Designing a nanobody against a bacterial SET domain methyltransferase

The target is a bacterial SET domain-containing protein-lysine N-methyltransferase.

Target sequence: MKTMVQNSSIHGRGLFSSTEIKEGEHIGTFEGIPAKRNNKYILWLEEEKGLIPYRIINEMKYANHSTSPNAELDGLNMFATKRIFIGEEITFHYGSDWS

Starting nanobody, numbered sequentially rather than by an antibody scheme: QVQLVESGGGSVQAGGSLRLSCAASGSTFSEYNVGWFRQAPGKEREGVAALIRISGSTYYANSVKGRFTVSLDNAKNTVYLQMNSLKPEDTALYYCAATDNYFLRGFKAEFFDYWGQGTQVTVSA

The predicted pose of the binder on its target:
Amino acid sequence: MKTMVQNSSIHGRGLFSSTEIKEGEHIGTFEGIPAKRNNKYILWLEEEKGLIPYRIINEMKYANHSTSPNAELDGLNMFATKRIFIGEEITFHYGSDWS
Amino acid sequence: QVQLVESGGGSVQAGGSLRLSCAASGSTFSEYNVGWFRQAPGKEREGVAALIRISGSTYYANSVKGRFTVSLDNAKNTVYLQMNSLKPEDTALYYCAATDNYFLRGFKAEFFDYWGQGTQVTVSA
């Protein structure tokens, strides 16, 4: 298991590395159920049929936002964009297109 | 259960400034990400600016970067949109919107749950 949940200096709970994670390595997968409405833990993904909301049910939902993140998403999968040391908080950029 | 009321719209000449206000009731903005949207006649509603409440990060559409600034006054429970160097192309009905979704990913109206009634901004040449 590569991740653990702890109190975050960013916000509330956060997702932290329990191992060293190499650049480009798979960190974990968001476990999501298709949803009908928005709420705190809905992750919207662009698929062939359009934007699909997923309610995230596993600990990945605690990953916090950063403007200088160490991870990124490809669909429901999270990958490191740089080396992540043991105990370092794992973050990604929540917004994918603001322009 | 937050209610949003925009104000501050009006008419100005190109190059002028306006400040829009979005007052919240029923809850505080500390629990919400906030976006400003606009809709010109015959066009789709488009995102203008956003404030990510948890991080304080702000985002702007390319067409308004450097001219518009979003800010929050916690004491007044009010979000502002300062609009400088206004252009006729900025003419639109401006809306304040909010969501408590942690994974706000961009300027899609579907991502926002609560909406104000809108305030009209008209910029003449």

Every structure and outcome here is a computer prediction, with nothing measured in the laboratory.

1. Problem: What does Y102->K do in the binder's CDR3 loop? Solution: It is expected to help, and is carried forward. Tyrosine lies against target H11, K40 and Y41. Lysine keeps the Y41 contact and a backbone hydrogen bond with K40, while reaching target K61, Y62 and Y94 and hydrogen bonding to N64. A flexible chain with a polar tip probably suits this partly aromatic site.

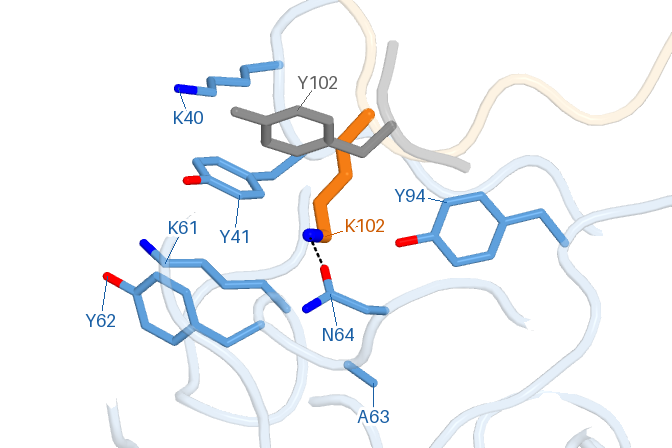
Y102->K near target K40, Y41, N64 and Y94, with the old side chain gray, the new one orange and target residues blue. The close-ups each come from a single predicted structure, whose polar contacts are dashed; the discussion ignores those that don't recur across predictions.

2. Problem: How does L104->H + E110->I, also in CDR3, compare with the best design so far? Solution: The pair is predicted to be beneficial, and both substitutions stay. Leucine meets only target W98, whereas histidine adds H65 and Y94. Isoleucine retains glutamate's contact with target W44, though a backbone hydrogen bond to N38 goes. Either the extra ring packing or a greasier neighbour for W44 could be responsible.

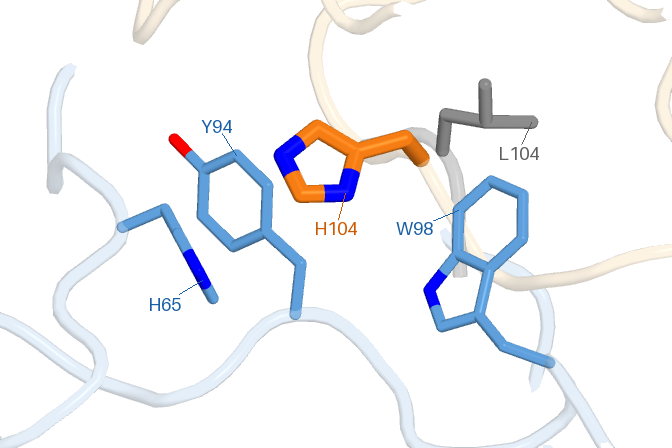
L104->H beside target H65, Y94 and W98.

3. Problem: What if two CDR3 rings gain hydroxyls through F103->Y + F107->Y? Solution: This is predicted to be severely damaging. Binder F103 normally nestles among target Y41, I42, L43, K61, F92 and Y94, while F107 rests on target W98. Burying a hydroxyl can be costly, but the variant cannot be placed reliably, so the cause stays uncertain.

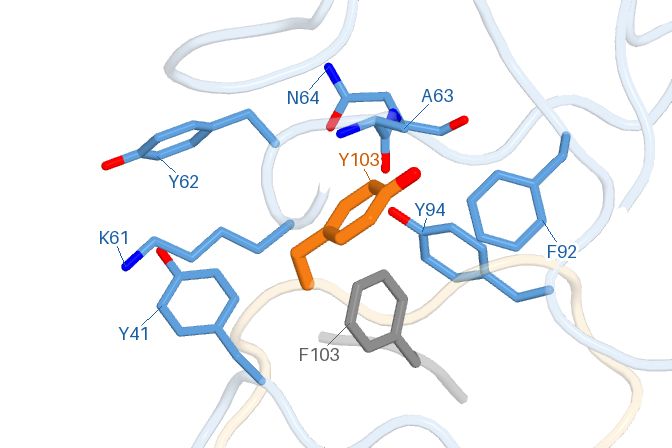
F103->Y laid onto the earlier design's pose, near target Y41, K61, F92 and Y94.

4. Problem: What follows from F112->V, late in CDR3? Solution: It is expected to hurt badly. The phenylalanine has no lasting target contact, yet with valine no dependable binding arrangement emerges. Contacts do not explain this; perhaps the ring supports the loop's own shape.

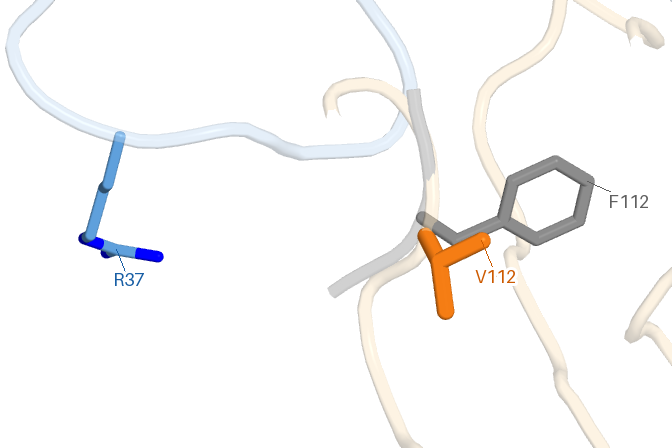
F112->V with target R37.

5. Problem: How does the larger ring of F111->W fare? Solution: It is predicted to destabilize the complex greatly. Phenylalanine touches both target W44 and L51. Tryptophan keeps W44 but loses L51, and neither a new backbone hydrogen bond to target N38 nor a salt bridge from binder K108 to target D97 compensates. Fitting both hydrophobic residues may be what matters.

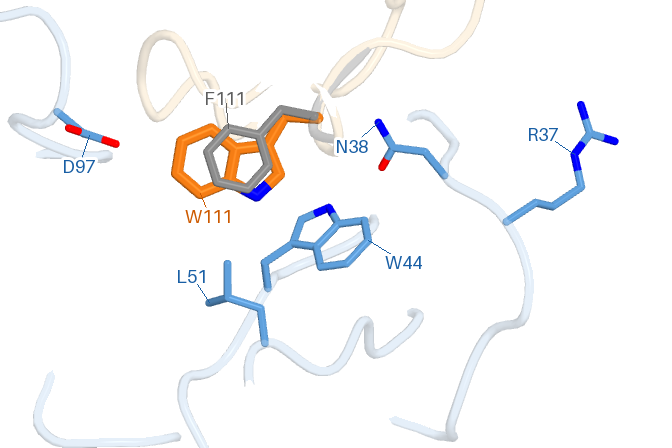
F111->W near target N38, W44, L51 and D97.

6. Problem: What happens when K102->E reverses a charge? Solution: The prediction is deleterious. Glutamate preserves the backbone bond with target K40 and gains a hydrogen bond to H11, but gives up Y62, Y94 and N64. Like the original tyrosine, it seems to miss the site that lysine reaches.

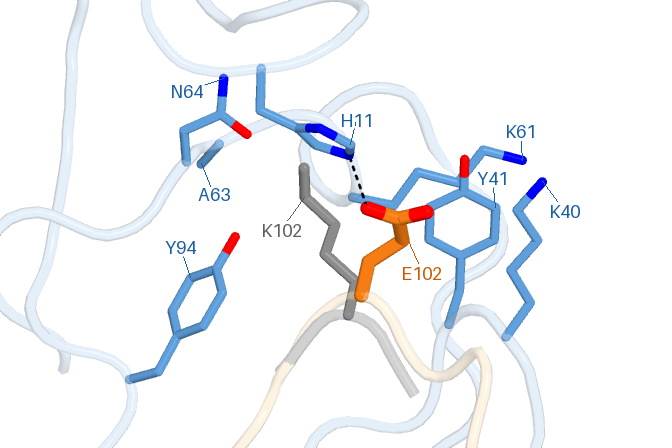
K102->E among target H11, K40, Y41, N64 and Y94.

7. Problem: What does K108->L change in CDR3? Solution: It is expected to hurt. Lysine lies against target L51, which leucine only grazes. Although leucine is more hydrophobic, lysine's longer chain may span the distance better.

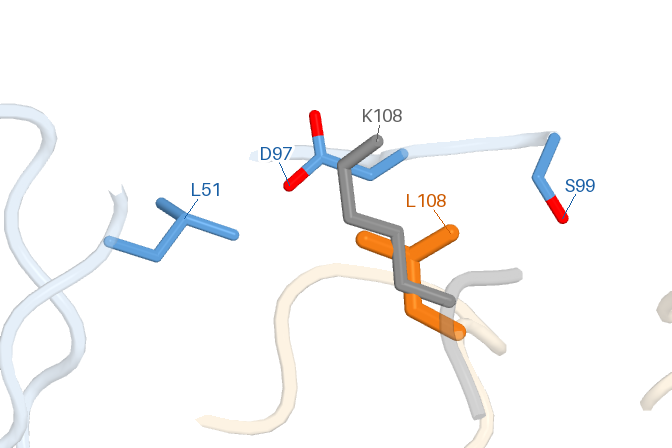
K108->L with target L51, D97 and S99.

8. Problem: What comes of making two aromatic neighbours aliphatic with F111->I + F112->M? Solution: A strongly deleterious effect is predicted. Isoleucine holds target W44 but loses L51, and methionine, like its predecessor, makes no persistent target contact. Binder I52 also leaves target W98. The result echoes rounds 4 and 5, so either substitution could contribute.

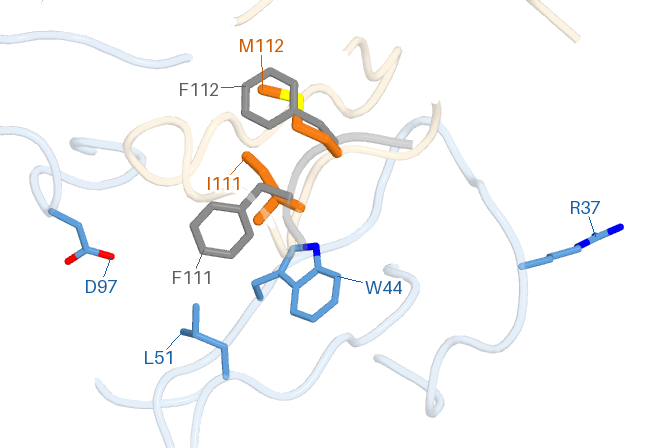
F111->I + F112->M near target R37, W44 and L51.

9. Problem: Where does F103->Y + R105->W lead? Solution: It is predicted to be very damaging. Tyrosine keeps phenylalanine's neighbours and adds a hydrogen bond to the target's K61 backbone. Tryptophan, however, merely brushes target Y94 and W98, forfeiting arginine's bonds to W44 and D97, and binder H104 loses target H65 and Y94. Bulk at 105 may displace the loop, but F103->Y also features in round 3 and cannot be cleared.

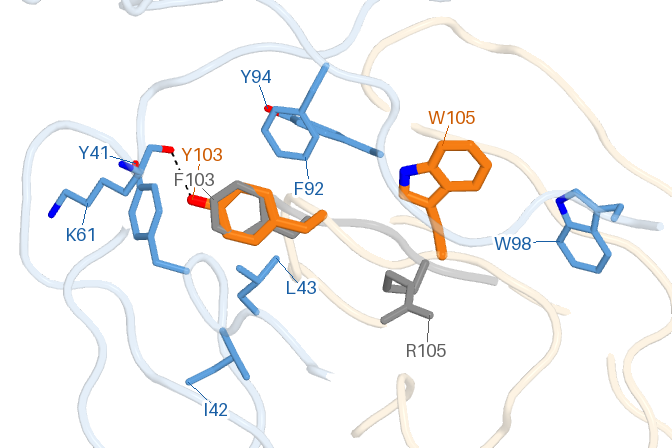
F103->Y + R105->W among target Y41, K61, Y94 and W98.

10. Problem: What about D100->E + R105->H in CDR3? Solution: The pair is predicted to be neutral, and is not kept. Aspartate skims target N39 and K40, while glutamate settles against N39. Histidine loses the salt bridge to target D97, but retains the hydrogen bonds to the W44 and D97 backbones and adds packing with L43 and W44. That salt bridge therefore appears replaceable.

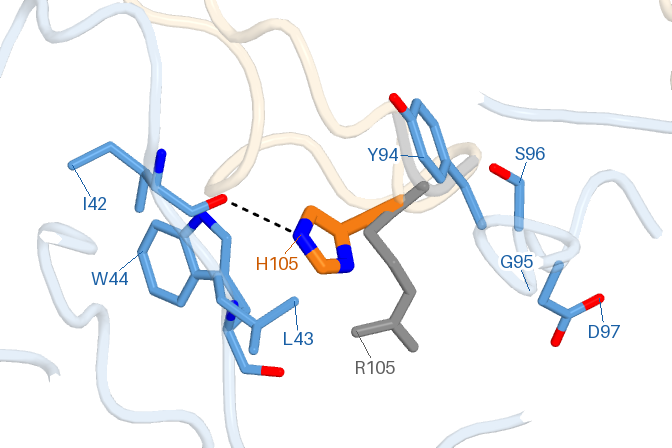
R105->H beside target L43, W44 and D97.

11. Problem: How does the complex respond to N101->Y + F112->R? Solution: These substitutions are predicted to destabilize it sharply. Binder N101 touches target I42 and hydrogen bonds to its backbone, whereas the variant has no trustworthy placement. Tyrosine might crowd that close approach, or losing binder F112 might suffice, as round 4 suggests.

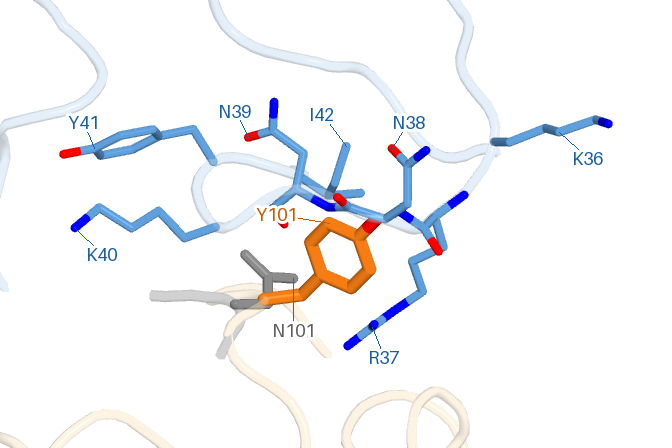
N101->Y laid onto the earlier design's pose, near target N38, K40 and I42.

12. Problem: What is the effect of D100->T + G106->L in CDR3? Solution: It is expected to hurt greatly. Both original residues make only glancing contacts, D100 with target N39 and K40, and G106 with target D97 and W98. The variant's position on the target is unresolved. Glycine may permit a turn that leucine resists, but this pair does not isolate it.

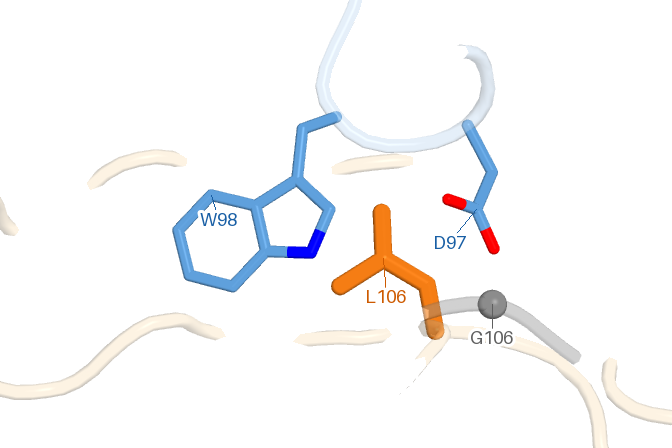
G106->L beside target D97 and W98.

13. Problem: And G106->V + K108->W? Solution: This combination is predicted to be highly deleterious. It replaces the glycine beside target D97 and W98 and the lysine against target L51, and no convincing complex results. Added bulk at either position could be the cause.

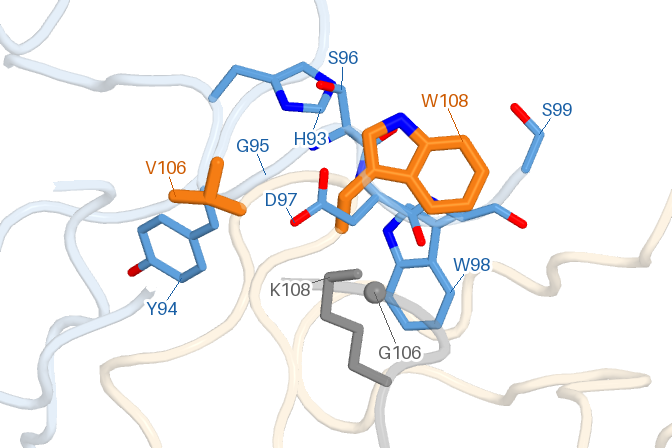
G106->V + K108->W laid onto the earlier design's pose, near target D97, W98 and S99.

14. Problem: What does a hydroxyl do in F111->Y? Solution: It is predicted to be tolerated, with no clear gain, so phenylalanine stays. Tyrosine preserves contact with target W44 and L51, adding a hydrogen bond to D97 and a backbone bond to N38. Set beside tryptophan, this suggests that a six-membered ring fits the patch and that extra hydrogen bonds add little.

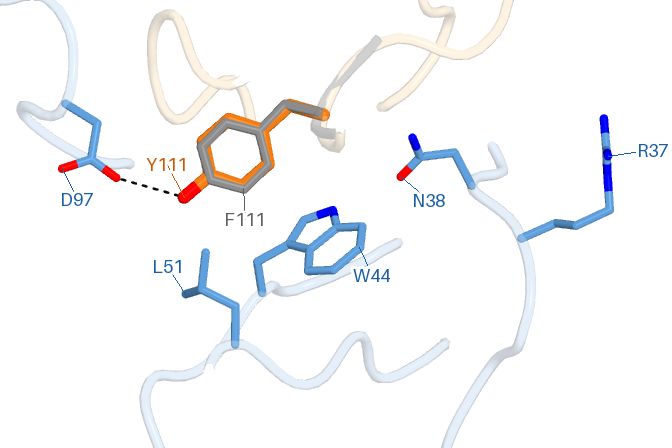
F111->Y near target N38, W44, L51 and D97.

15. Problem: How does G106->S + F111->P turn out? Solution: Heavy damage is predicted, and the binder's placement becomes uncertain. Proline removes the ring that meets target W44 and L51, while serine adds a side chain near target D97 and W98. Both restrict the backbone and might reshape CDR3.

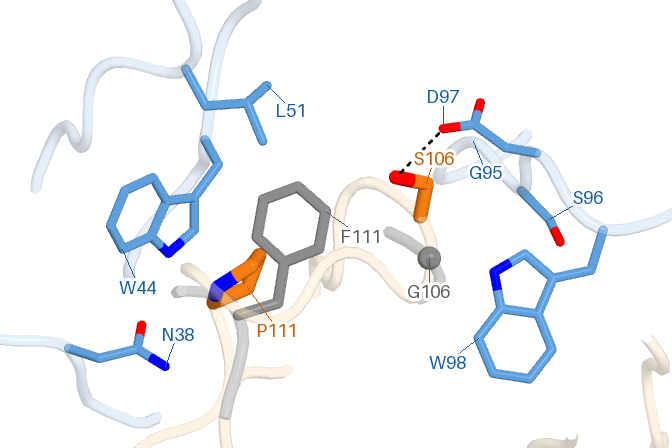
G106->S + F111->P with target W44, L51, D97 and W98.

16. Problem: What results from I54->L + R105->Q, spanning CDR2 and CDR3? Solution: The pair is predicted to be advantageous, giving a new best design so far. Leucine touches target H11, as isoleucine does. Glutamine gives up arginine's salt bridge and backbone bond with target D97, but keeps the hydrogen bond to the W44 backbone and now packs against that residue. A smaller polar chain may fit more snugly, though the leucine could also account for the gain.

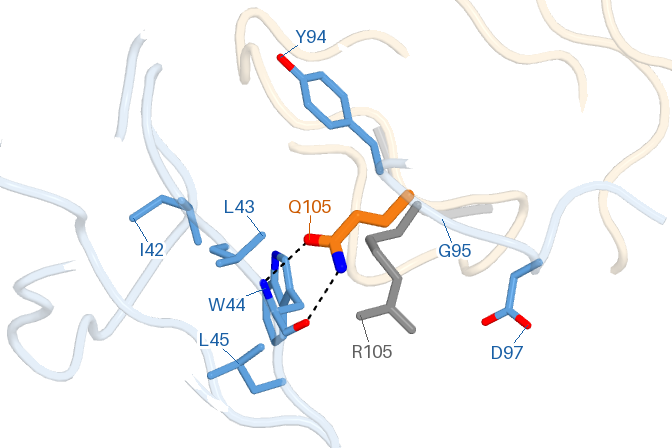
R105->Q beside target L43, W44 and D97.

17. Problem: What should we expect from F103->D + F107->G? Solution: It is predicted to destabilize the complex severely, leaving no reliable arrangement. Aspartate would bring a charge into the largely hydrophobic pocket around target Y41, L43 and F92, and glycine removes the ring that covers target W98. Either is plausibly costly.

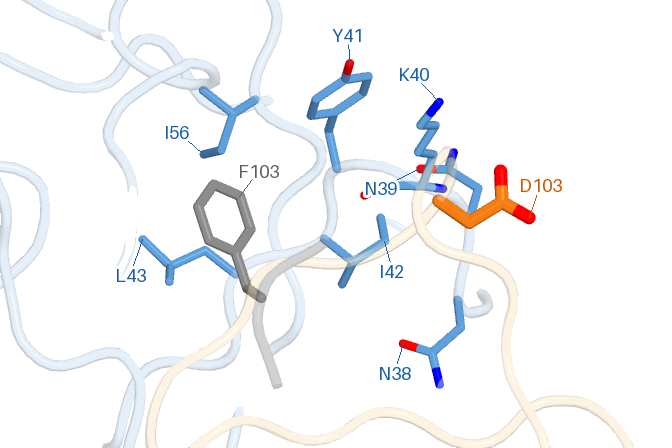
F103->D laid onto the earlier design's pose, near target Y41, I42 and L43.

18. Problem: What if the histidine moves along the loop, through H104->L + Q105->H? Solution: This is expected to hurt. Leucine keeps target W98 but loses H65 and Y94, and binder K108 slips off target L51. Histidine at 105 maintains the contacts with target W44 and adds L43 and a bond to the Y94 backbone. Rounds 2 and 10 make position 104 the likelier cause, without proving it.

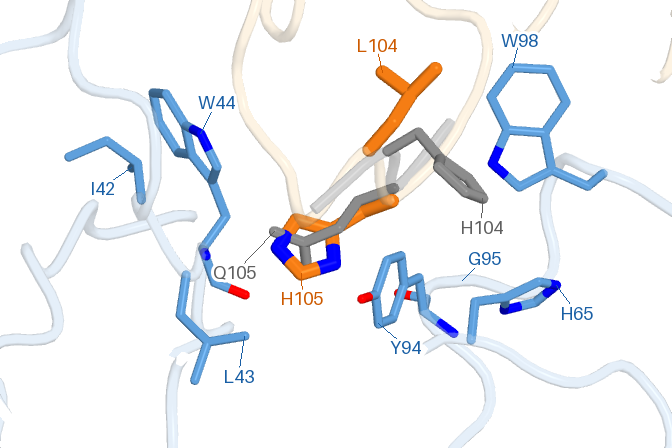
H104->L + Q105->H among target W44, H65, Y94 and W98.

19. Problem: What does K102->Y + F103->W bring? Solution: It is predicted to be strongly damaging. Tyrosine returns to target H11, abandoning lysine's contacts with K61, Y62, N64 and Y94. Tryptophan reaches target F30 and I56 and hydrogen bonds to Y94, but loses F92. Undoing round 1 probably contributes, and the larger ring's own effect cannot be separated.

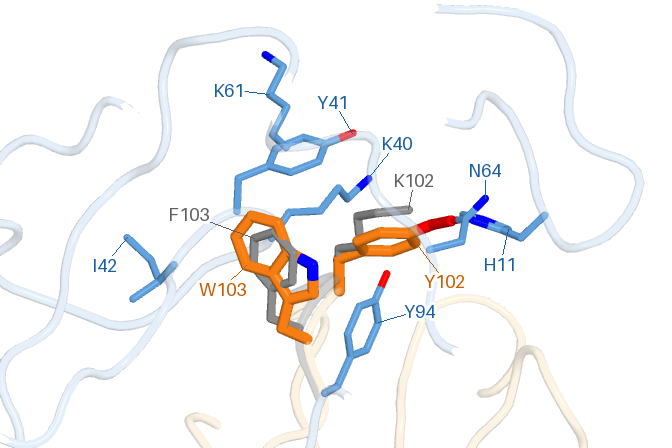
K102->Y + F103->W among target H11, Y41, K61, N64 and Y94.

The best design overall comes from round 16 and carries I54->L + Y102->K + L104->H + R105->Q + E110->I. Its complex is modelled with confidence and is predicted to be far more favorable than the starting one.

Final sequence: QVQLVESGGGSVQAGGSLRLSCAASGSTFSEYNVGWFRQAPGKEREGVAALIRLSGSTYYANSVKGRFTVSLDNAKNTVYLQMNSLKPEDTALYYCAATDNKFHQGFKAIFFDYWGQGTQVTVSA

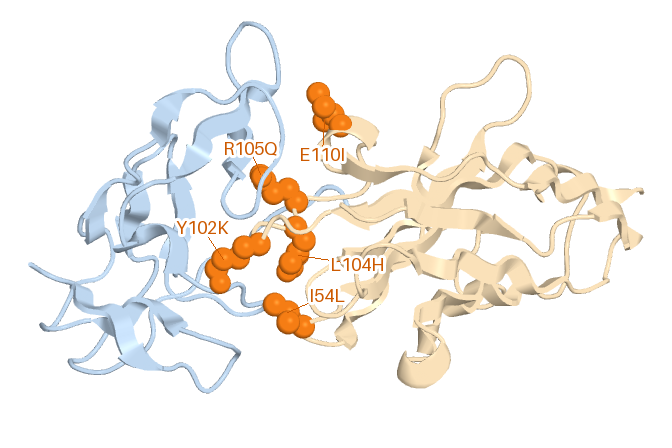
The whole final complex, with the target pale blue, the binder pale orange and side chains that differ from the start as orange spheres.

What, then, does this target want? The predictions favor an interface carried mainly by CDR3. The clearest preference is lysine at binder position 102, reaching target Y62, N64 and Y94. Next to it, binder F103 fills a largely hydrophobic pocket, while H104 and F107 meet target W98. Position 111 favors phenylalanine or tyrosine across target W44 and L51, and 108 favors lysine over leucine. Binder Q105 and I110 against target W44, and L54 against target H11, belong to the favored design, although they, like H104, are supported only by paired substitutions.

The predictions argue against glutamate or tyrosine at binder position 102, tryptophan at 111, and replacing F112, despite its lack of a steady target contact. Every round that alters binder N101, F103, G106 or F107 also fares much worse, always with a second substitution present, so keeping those residues is the cautious choice.